Engineer: The target is the divalent cation tolerance protein from Veillonellaceae, possibly just one domain of it, and the binder is a nanobody.

Target sequence: MKQYKVQVYLPPEALYDIRDAVVKAGGGVIGNYSGCMSWWEVQSCWRSEEGAVPYNGEVGELTEGTEFLLEFRCDEAHIRAAVNRIKEVHPYERPVINVFLLDDLSF

Starting nanobody: QVQLQESGGGLVQAGGSLRLSCAASGNDLYYRPRGWYRQAPGKEREFVAGIDYDQNTKYADSVKGRFTISRDNAKNTVYLQMNSLKPEDTAVYYCAVNRWSTYYDSSNILYWGQGTQVTVSS

Predicted complex (target, then binder):
């Protein structure tokens, strides 16, 4: 079964909502361990262009701020549900969610 | 079983100062924003000040320049320094744990404290 790594950018206050959404959707399972995920603090920047509805910052301005990068593994059976659940609870209009196919090569 | 414990209320003369504290305990609070709200007799509860995990602050217009919110993330405690107090600041002050830092209205509150009375005499 294919395995994916998922990375989600989020404001610190959204961590608990997104963690719970991932767990409920079956993400972050490694063998007999559930709720497996990590996060770290990042500095981010973006510009909200005309037509954007930003959670943070103002249209027409460059915004800088602290975010968390949340990372977890997810199998093929659950990846679609996990990504959809993250989008549902995420406070951003256009959250950044990166999905990477993991190589299954043994070394 | 989130618990919020306010302290530091009391009676003070107009022009004086008070410092409120709110210690929080329980799960899933650390990264959440904090707010202070107040309710005078016969009036609706109103926003006073808010602070997020990153120390970004917001104030009601009526308290700007007089009140300062701060938080100690390591102690899970939020403070409200109240200077130049006026009789109209008399109210029960509540701390709160907010869901989002972008709007601090009372409908967005996850947990409320029990409140502490502040009375400002003329």
């Amino acid at each position: 079964m294919k395995q994916y790594k998922v990375q989600v950018y989020l404001p610190p206050e959204a961590l608990y909502d997104i963690r719970d959404a991932v767990v409920k959707a079956g993400g972050g399972v490694i063998g007999n361990y559930s709720g497996c995920m990590s996060w770290w603090e990042v500095q981010s920047c973006w510009r909200s262009e005309e037509g954007a509805v930003p959670y943070n910052g103002e249209v027409g301005e460059l915004t800088e701020g602290t975010e968390f990068l949340l990372e977890f593994r997810c199998d093929e059976a659950h990846i679609r549900a996990a990504v959809n659940r993250i989008k549902e609870v995420h406070p951003y209009e256009r959250p950044v969610i990166n999905v990477f196919l993991l190589d299954d090569l043994s070394f | 079983q989130v618990q919020l414990q306010e302290s530091g209320g009391g009676l003070v003369q107009a022009g004086g100062s008070l410092r409120l504290s709110c210690a929080a305990s329980g799960n899933d609070l650390y990264y959440r924003p904090r707010g202070w709200y107040r309710q005078a007799p016969g009036k609706e509860r109103e926003f006073v000040a808010g602070i997020d995990y990153d120390q970004n602050t917001k104030y009601a217009d009526s308290v700007k320049g007089r009140f300062t919110i701060s938080r100690d993330n390591a102690k899970n405690t939020v403070y409200l320094q109240m200077n130049s107090l006026k009789p109209e600041d008399t109210a029960v002050y509540y701390c709160a744990v907010n869901r989002w830092s972008t709007y601090y209205d009372s409908s967005n509150i996850l947990y409320w404290g029990q409140g502490t009375q502040v009375t400002v005499s003329s």

How does it sit?

Analyst: All structures and binding effects here come from prediction, not from experiments. Numbering runs sequentially along each chain, not by an antibody scheme.

The nanobody gathers around a target helix. In CDR1, Tyr31 lies against the target's Pro12, Leu15, Tyr16 and Phe68, and Asp28 pairs with target Arg19. Arg32 and CDR3's Arg99 both form salt bridges to target Asp17. From CDR2, Tyr53 rests on target Pro12, while CDR3's Trp100 reaches the target's loop residues Tyr55 and Pro91.

Engineer: What does L29V/R32K do?

Analyst: It is expected to hurt. Lys32 keeps arginine's bonds to target Glu13 and Asp17 but no longer lies against Tyr16. Val29 gives up a faint touch on that ring, and binder Asp28 loses both Tyr16 and Arg19. CDR1 seems to loosen, though either mutation could be responsible.

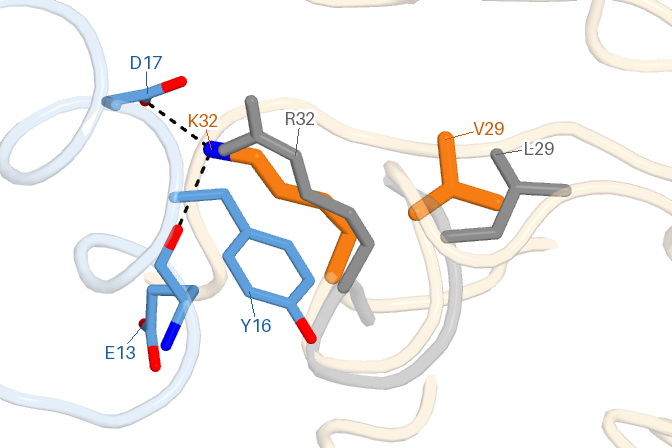
R32K and L29V beside target Glu13, Tyr16 and Asp17, with old side chains gray, new ones orange and target residues blue. These views use one predicted model apiece and draw its polar contacts as dashes; the description keeps to bonds found in a majority of the models.

Engineer: And L29I/Y31F?

Analyst: This pair is expected to help, and becomes the incumbent. Ile29 grazes target Tyr16 as leucine did. Phe31 loses the hydrogen bond to target Trp39 but keeps the ring's packing, so the hydroxyl looks dispensable in this greasy patch. The contacts don't explain the gain or say which mutation supplies it.

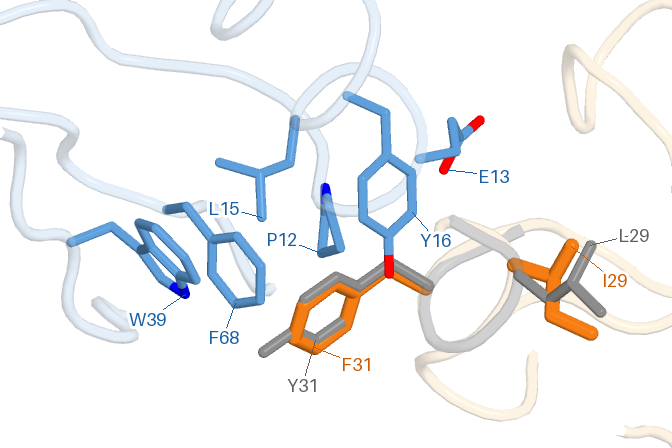
Y31F and L29I with target Pro12, Leu15, Tyr16, Trp39 and Phe68.

Engineer: How about Y53K/R99K?

Analyst: It is expected to hurt badly, and the nanobody has no reliable placement. The mutant removes a ring that covered target Pro12 and Phe68, and the arginine paired with Asp17. Lysine keeps arginine's charge but lacks its broad hydrogen-bonding head. Either loss may matter.

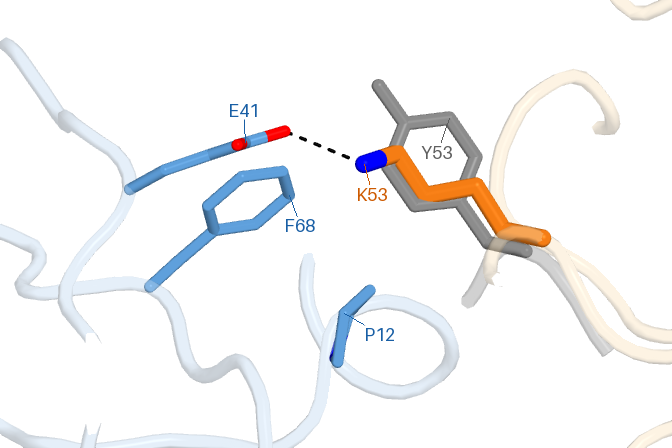
Y53K near target Pro12, Glu41 and Phe68.

Engineer: W100L, in CDR3?

Analyst: Little change is expected, so the incumbent stays. Tryptophan touches target Glu13, Ala14 and Pro91, while leucine reaches only Glu13. The big ring's extra coverage apparently adds little.

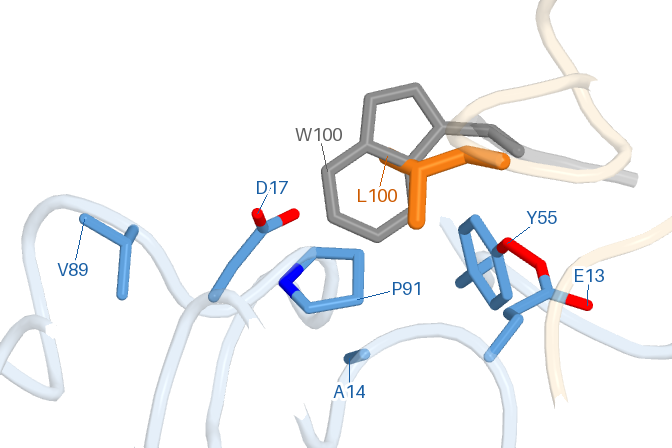
W100L among target Glu13, Ala14, Tyr55 and Pro91.

Engineer: What happens with Y30E/Y53A/R99F?

Analyst: Expect it to hurt severely. No dependable pose emerges. In the incumbent, Tyr30's backbone bonds to target Tyr16, Tyr53 covers Pro12 and Phe68, and Arg99 pairs with Asp17. Alanine offers little packing and phenylalanine cannot form a salt bridge, but the blame can't be divided.

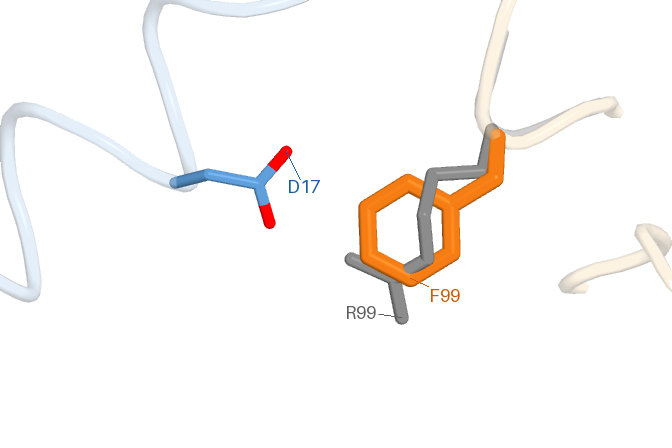
R99F laid onto the earlier design's pose, beside target Asp17.

Engineer: And Y30G on its own?

Analyst: That is expected to hurt greatly. The backbone hydrogen bond to target Tyr16 survives, so the contacts don't account for it. Perhaps tyrosine supports CDR1's shape, or glycine makes the loop too flexible.

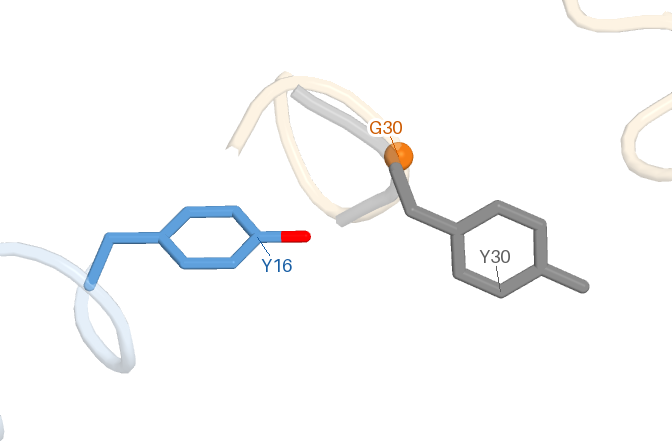
Y30G next to target Tyr16.

Engineer: What about D54Q, in CDR2?

Analyst: It is expected to help, making this the new incumbent. Aspartate already touches and hydrogen-bonds to Thr66, on a target strand. The longer glutamine bonds to that residue's backbone and also reaches target Pro12. Added reach is a plausible reason, as is shedding a negative charge near an acidic surface.

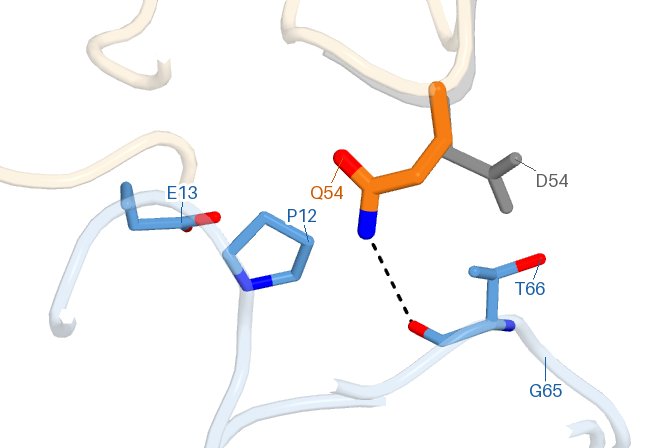
D54Q with target Pro12, Glu13 and Thr66.

Engineer: D28T/T102A?

Analyst: Together they are expected to hurt. Thr28 loses the salt bridge to target Arg19 and only brushes Tyr16, while Ala102 still meets Tyr55. Binder Tyr53 also drops a hydrogen bond to target Glu41. The missing charge pair is a likely contributor, though it isn't isolated.

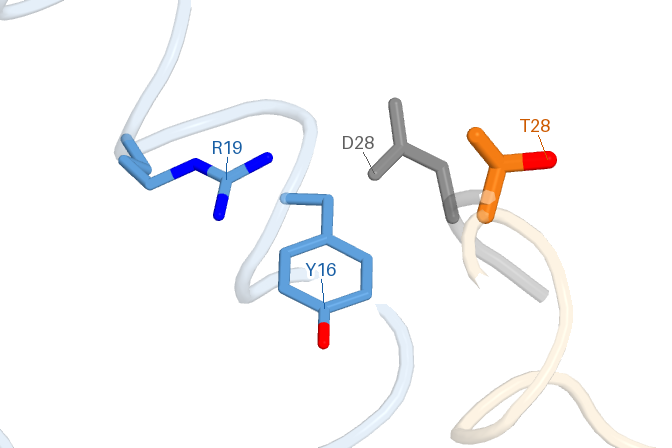
D28T beside target Tyr16 and Arg19.

Engineer: How does I29L/R32E/T102R fare?

Analyst: It is expected to hurt a great deal, leaving the docking uncertain. Arg32 had engaged target Glu13, Tyr16 and Asp17, and glutamate would put a negative charge between two acids. That is my main suspect, although a bulky arginine also replaces Thr102 against target Tyr55. Leu29 merely restores the starting residue.

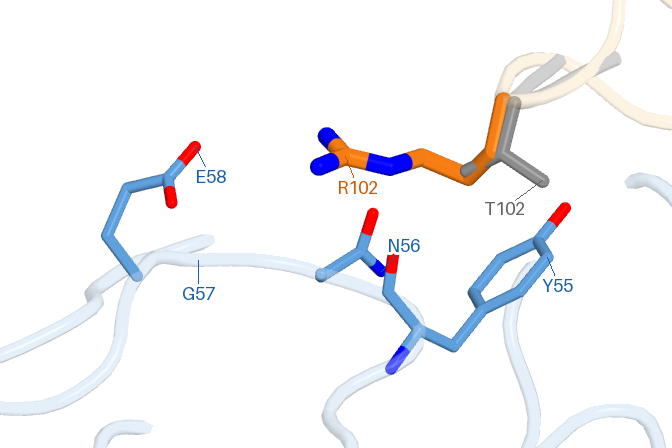
T102R near target Tyr55, Asn56, Gly57 and Glu58.

Engineer: And D28S/I29D/P33D?

Analyst: These are expected to hurt heavily, with no trustworthy pose. Serine cannot replace Asp28's salt bridge to target Arg19. Position 29 trades a hydrophobe for a charge, and an acid replaces the rigid proline resting on target Glu13. Repulsion and a disturbed CDR1 are both plausible.

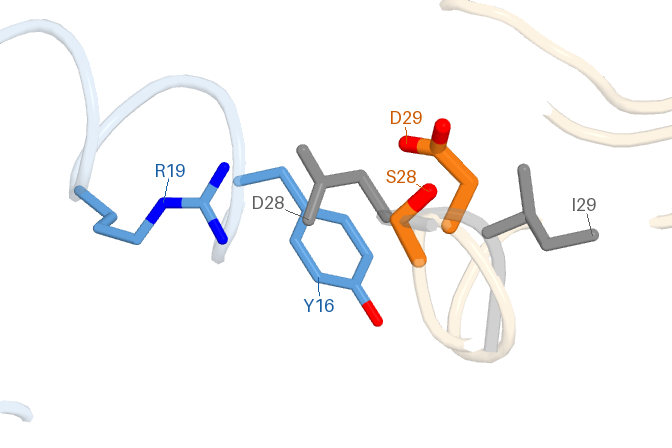
D28S and I29D laid onto the earlier design's pose, by target Tyr16 and Arg19.

Engineer: What of Y30G/R99Y?

Analyst: It is expected to hurt sharply, and the complex can't be placed with confidence. Tyr99 lacks the charge to pair with target Asp17. But Gly30 was already very costly alone, so this says little about position 99.

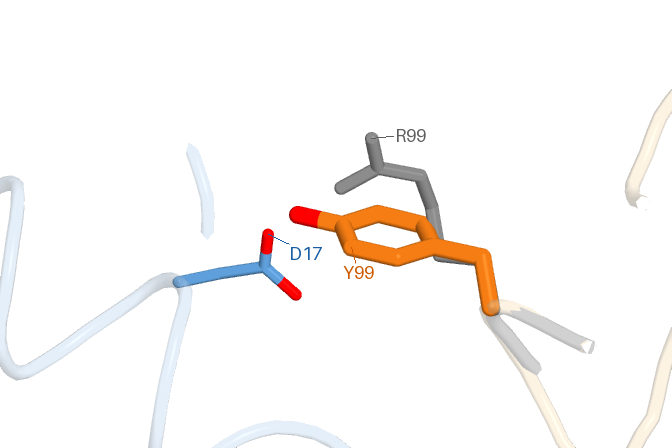
R99Y laid onto the earlier design's pose, near target Asp17.

Engineer: What does W100L do now that Gln54 is present?

Analyst: Again it is expected to make little difference, and it isn't kept. Of tryptophan's target partners, Glu13, Ala14, Tyr55 and Pro91, leucine retains only Pro91. Binder Asp52 also comes close to the like-charged target Glu13, at no evident net cost.

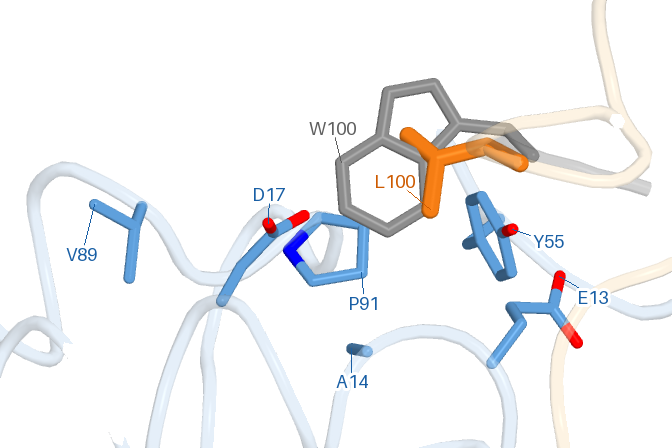
W100L with target Glu13, Ala14, Tyr55 and Pro91.

Engineer: And F31Y/W100L/Y103W?

Analyst: This combination is expected to help, and takes over as the incumbent. Tyr31 keeps phenylalanine's contacts except target Trp39, Leu100 rests on target Tyr55 and Pro91, and Trp103, like the tyrosine before it, has no stable partner on the target.

Elsewhere, binder Tyr53 loses its bond to Glu41, Gln54 its packing on Thr66, and Thr102 its touch on Tyr55, while Asp52 nears target Glu13. None of that explains a gain. W100L was neutral alone, so the other mutations or the combination may be responsible.

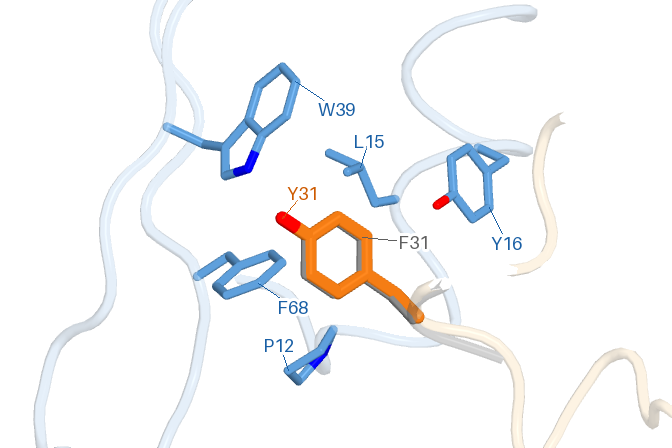
F31Y against target Pro12, Leu15, Tyr16, Trp39 and Phe68.

Engineer: D28G?

Analyst: It is expected to hurt. Glycine gives up the salt bridge to target Arg19 and scarcely meets Tyr16. As with threonine here, the result suggests that aspartate's charge and packing are useful.

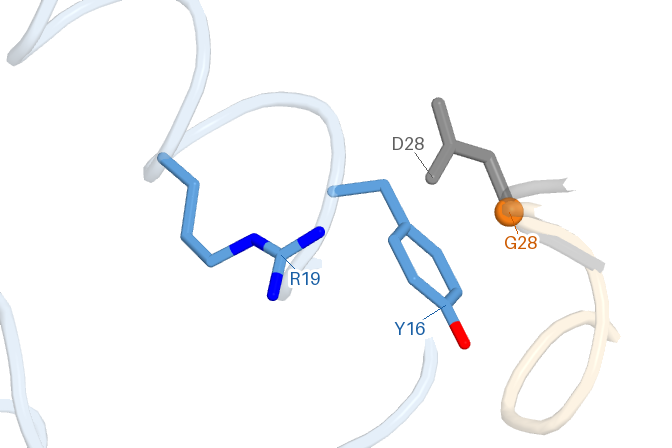
D28G beside target Tyr16 and Arg19.

Engineer: What about Y31K/R99K?

Analyst: The pair is expected to hurt substantially. Lys31 still touches target Leu15 and Phe68 but loses Pro12 and Tyr16, and the backbone bonds from binder positions 30 and 31 to Tyr16 both go. Lys99 only skims target Glu13 and Asp17, forming no salt bridge despite its charge. Both sites weaken, so neither takes sole blame.

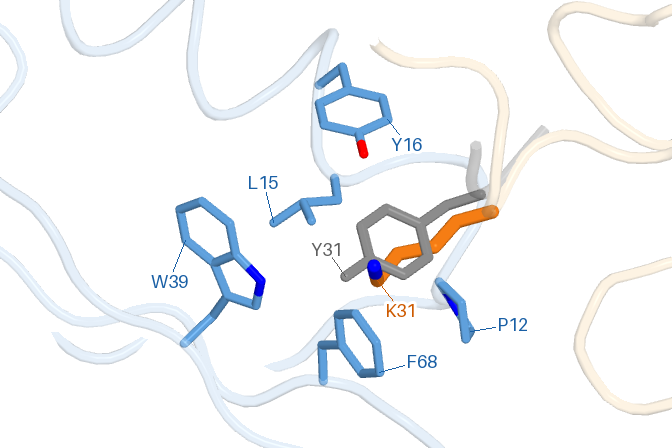
Y31K among target Pro12, Leu15, Tyr16 and Phe68.

Engineer: And L100P/S101G?

Analyst: It is expected to hurt by a wide margin. Pro100 shifts from target Tyr55 and Pro91 to Glu13 and Ala14. Gly101 loses serine's backbone hydrogen bonds to Glu13 and Tyr55, plus its side-chain bond to Glu13. Binder Gln54 regains packing on Thr66, but Tyr31 and Arg32 each lose a hydrogen bond to the helix. A reshaped CDR3 may be unsettling CDR1.

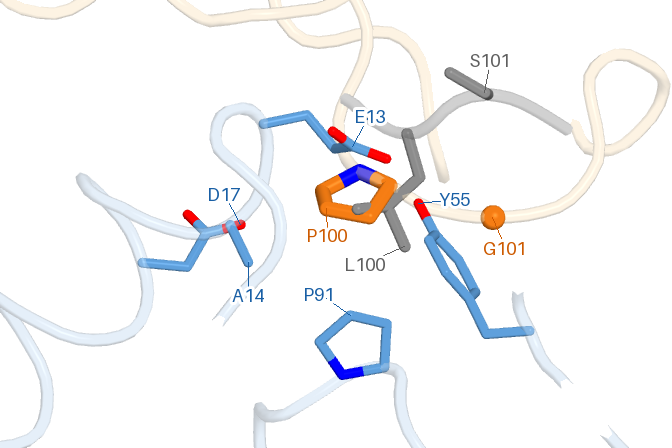
L100P and S101G with target Glu13, Ala14, Tyr55 and Pro91.

Engineer: How does Y31L/Y53D do?

Analyst: It is expected to hurt markedly. Leu31 keeps contact with target Leu15, Tyr16 and Phe68 but loses Pro12 and the backbone bond to Tyr16. Asp53 also leaves Pro12 and brings a negative charge near target Glu13. Binder Gln54 comes off Pro12 too, and Leu100's added contact with target Glu13 and Ala14 evidently doesn't compensate. Uncovering Pro12 and adding repulsion probably both contribute.

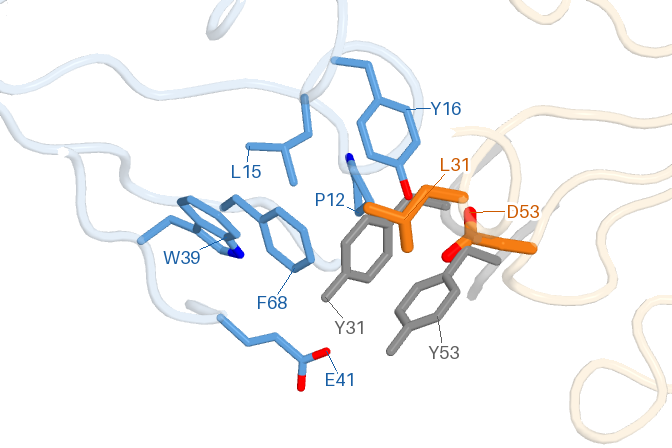
Y31L and Y53D near target Pro12, Leu15, Tyr16, Glu41 and Phe68.

Engineer: Which design comes out best overall?

Analyst: The one carrying L29I/D54Q/W100L/Y103W, with position 31 back at tyrosine. It is predicted to bind far better than the start, with a confidently modelled interface.

Final nanobody: QVQLQESGGGLVQAGGSLRLSCAASGNDIYYRPRGWYRQAPGKEREFVAGIDYQQNTKYADSVKGRFTISRDNAKNTVYLQMNSLKPEDTAVYYCAVNRLSTWYDSSNILYWGQGTQVTVSS

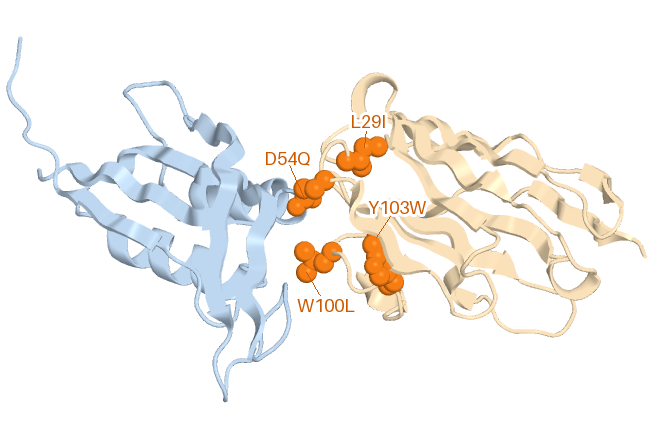
The whole final complex, with the target pale blue, the binder pale orange and side chains that differ from the start as orange spheres.

Engineer: So what does this target want from a binder?

Analyst: The predictions favor an aromatic ring at binder position 31, tyrosine or phenylalanine, over the target's Pro12, Leu15, Tyr16 and Phe68, with Tyr53 helping to cover Pro12. They favor matched charges along the helix: arginines at 32 and 99 for target Asp17, and aspartate at 28 for Arg19. Ser101 supplies hydrogen bonds to target Glu13, neutral glutamine beats aspartate at 54, and position 100 accepts leucine or tryptophan.

They disfavor new acids near target Glu13 and Asp17, lysine in place of those arginines, and proline with glycine at 100 and 101, though these lessons come from combined mutations. They also disfavor glycine at 30, where tyrosine matters even though only its backbone bonds to the target.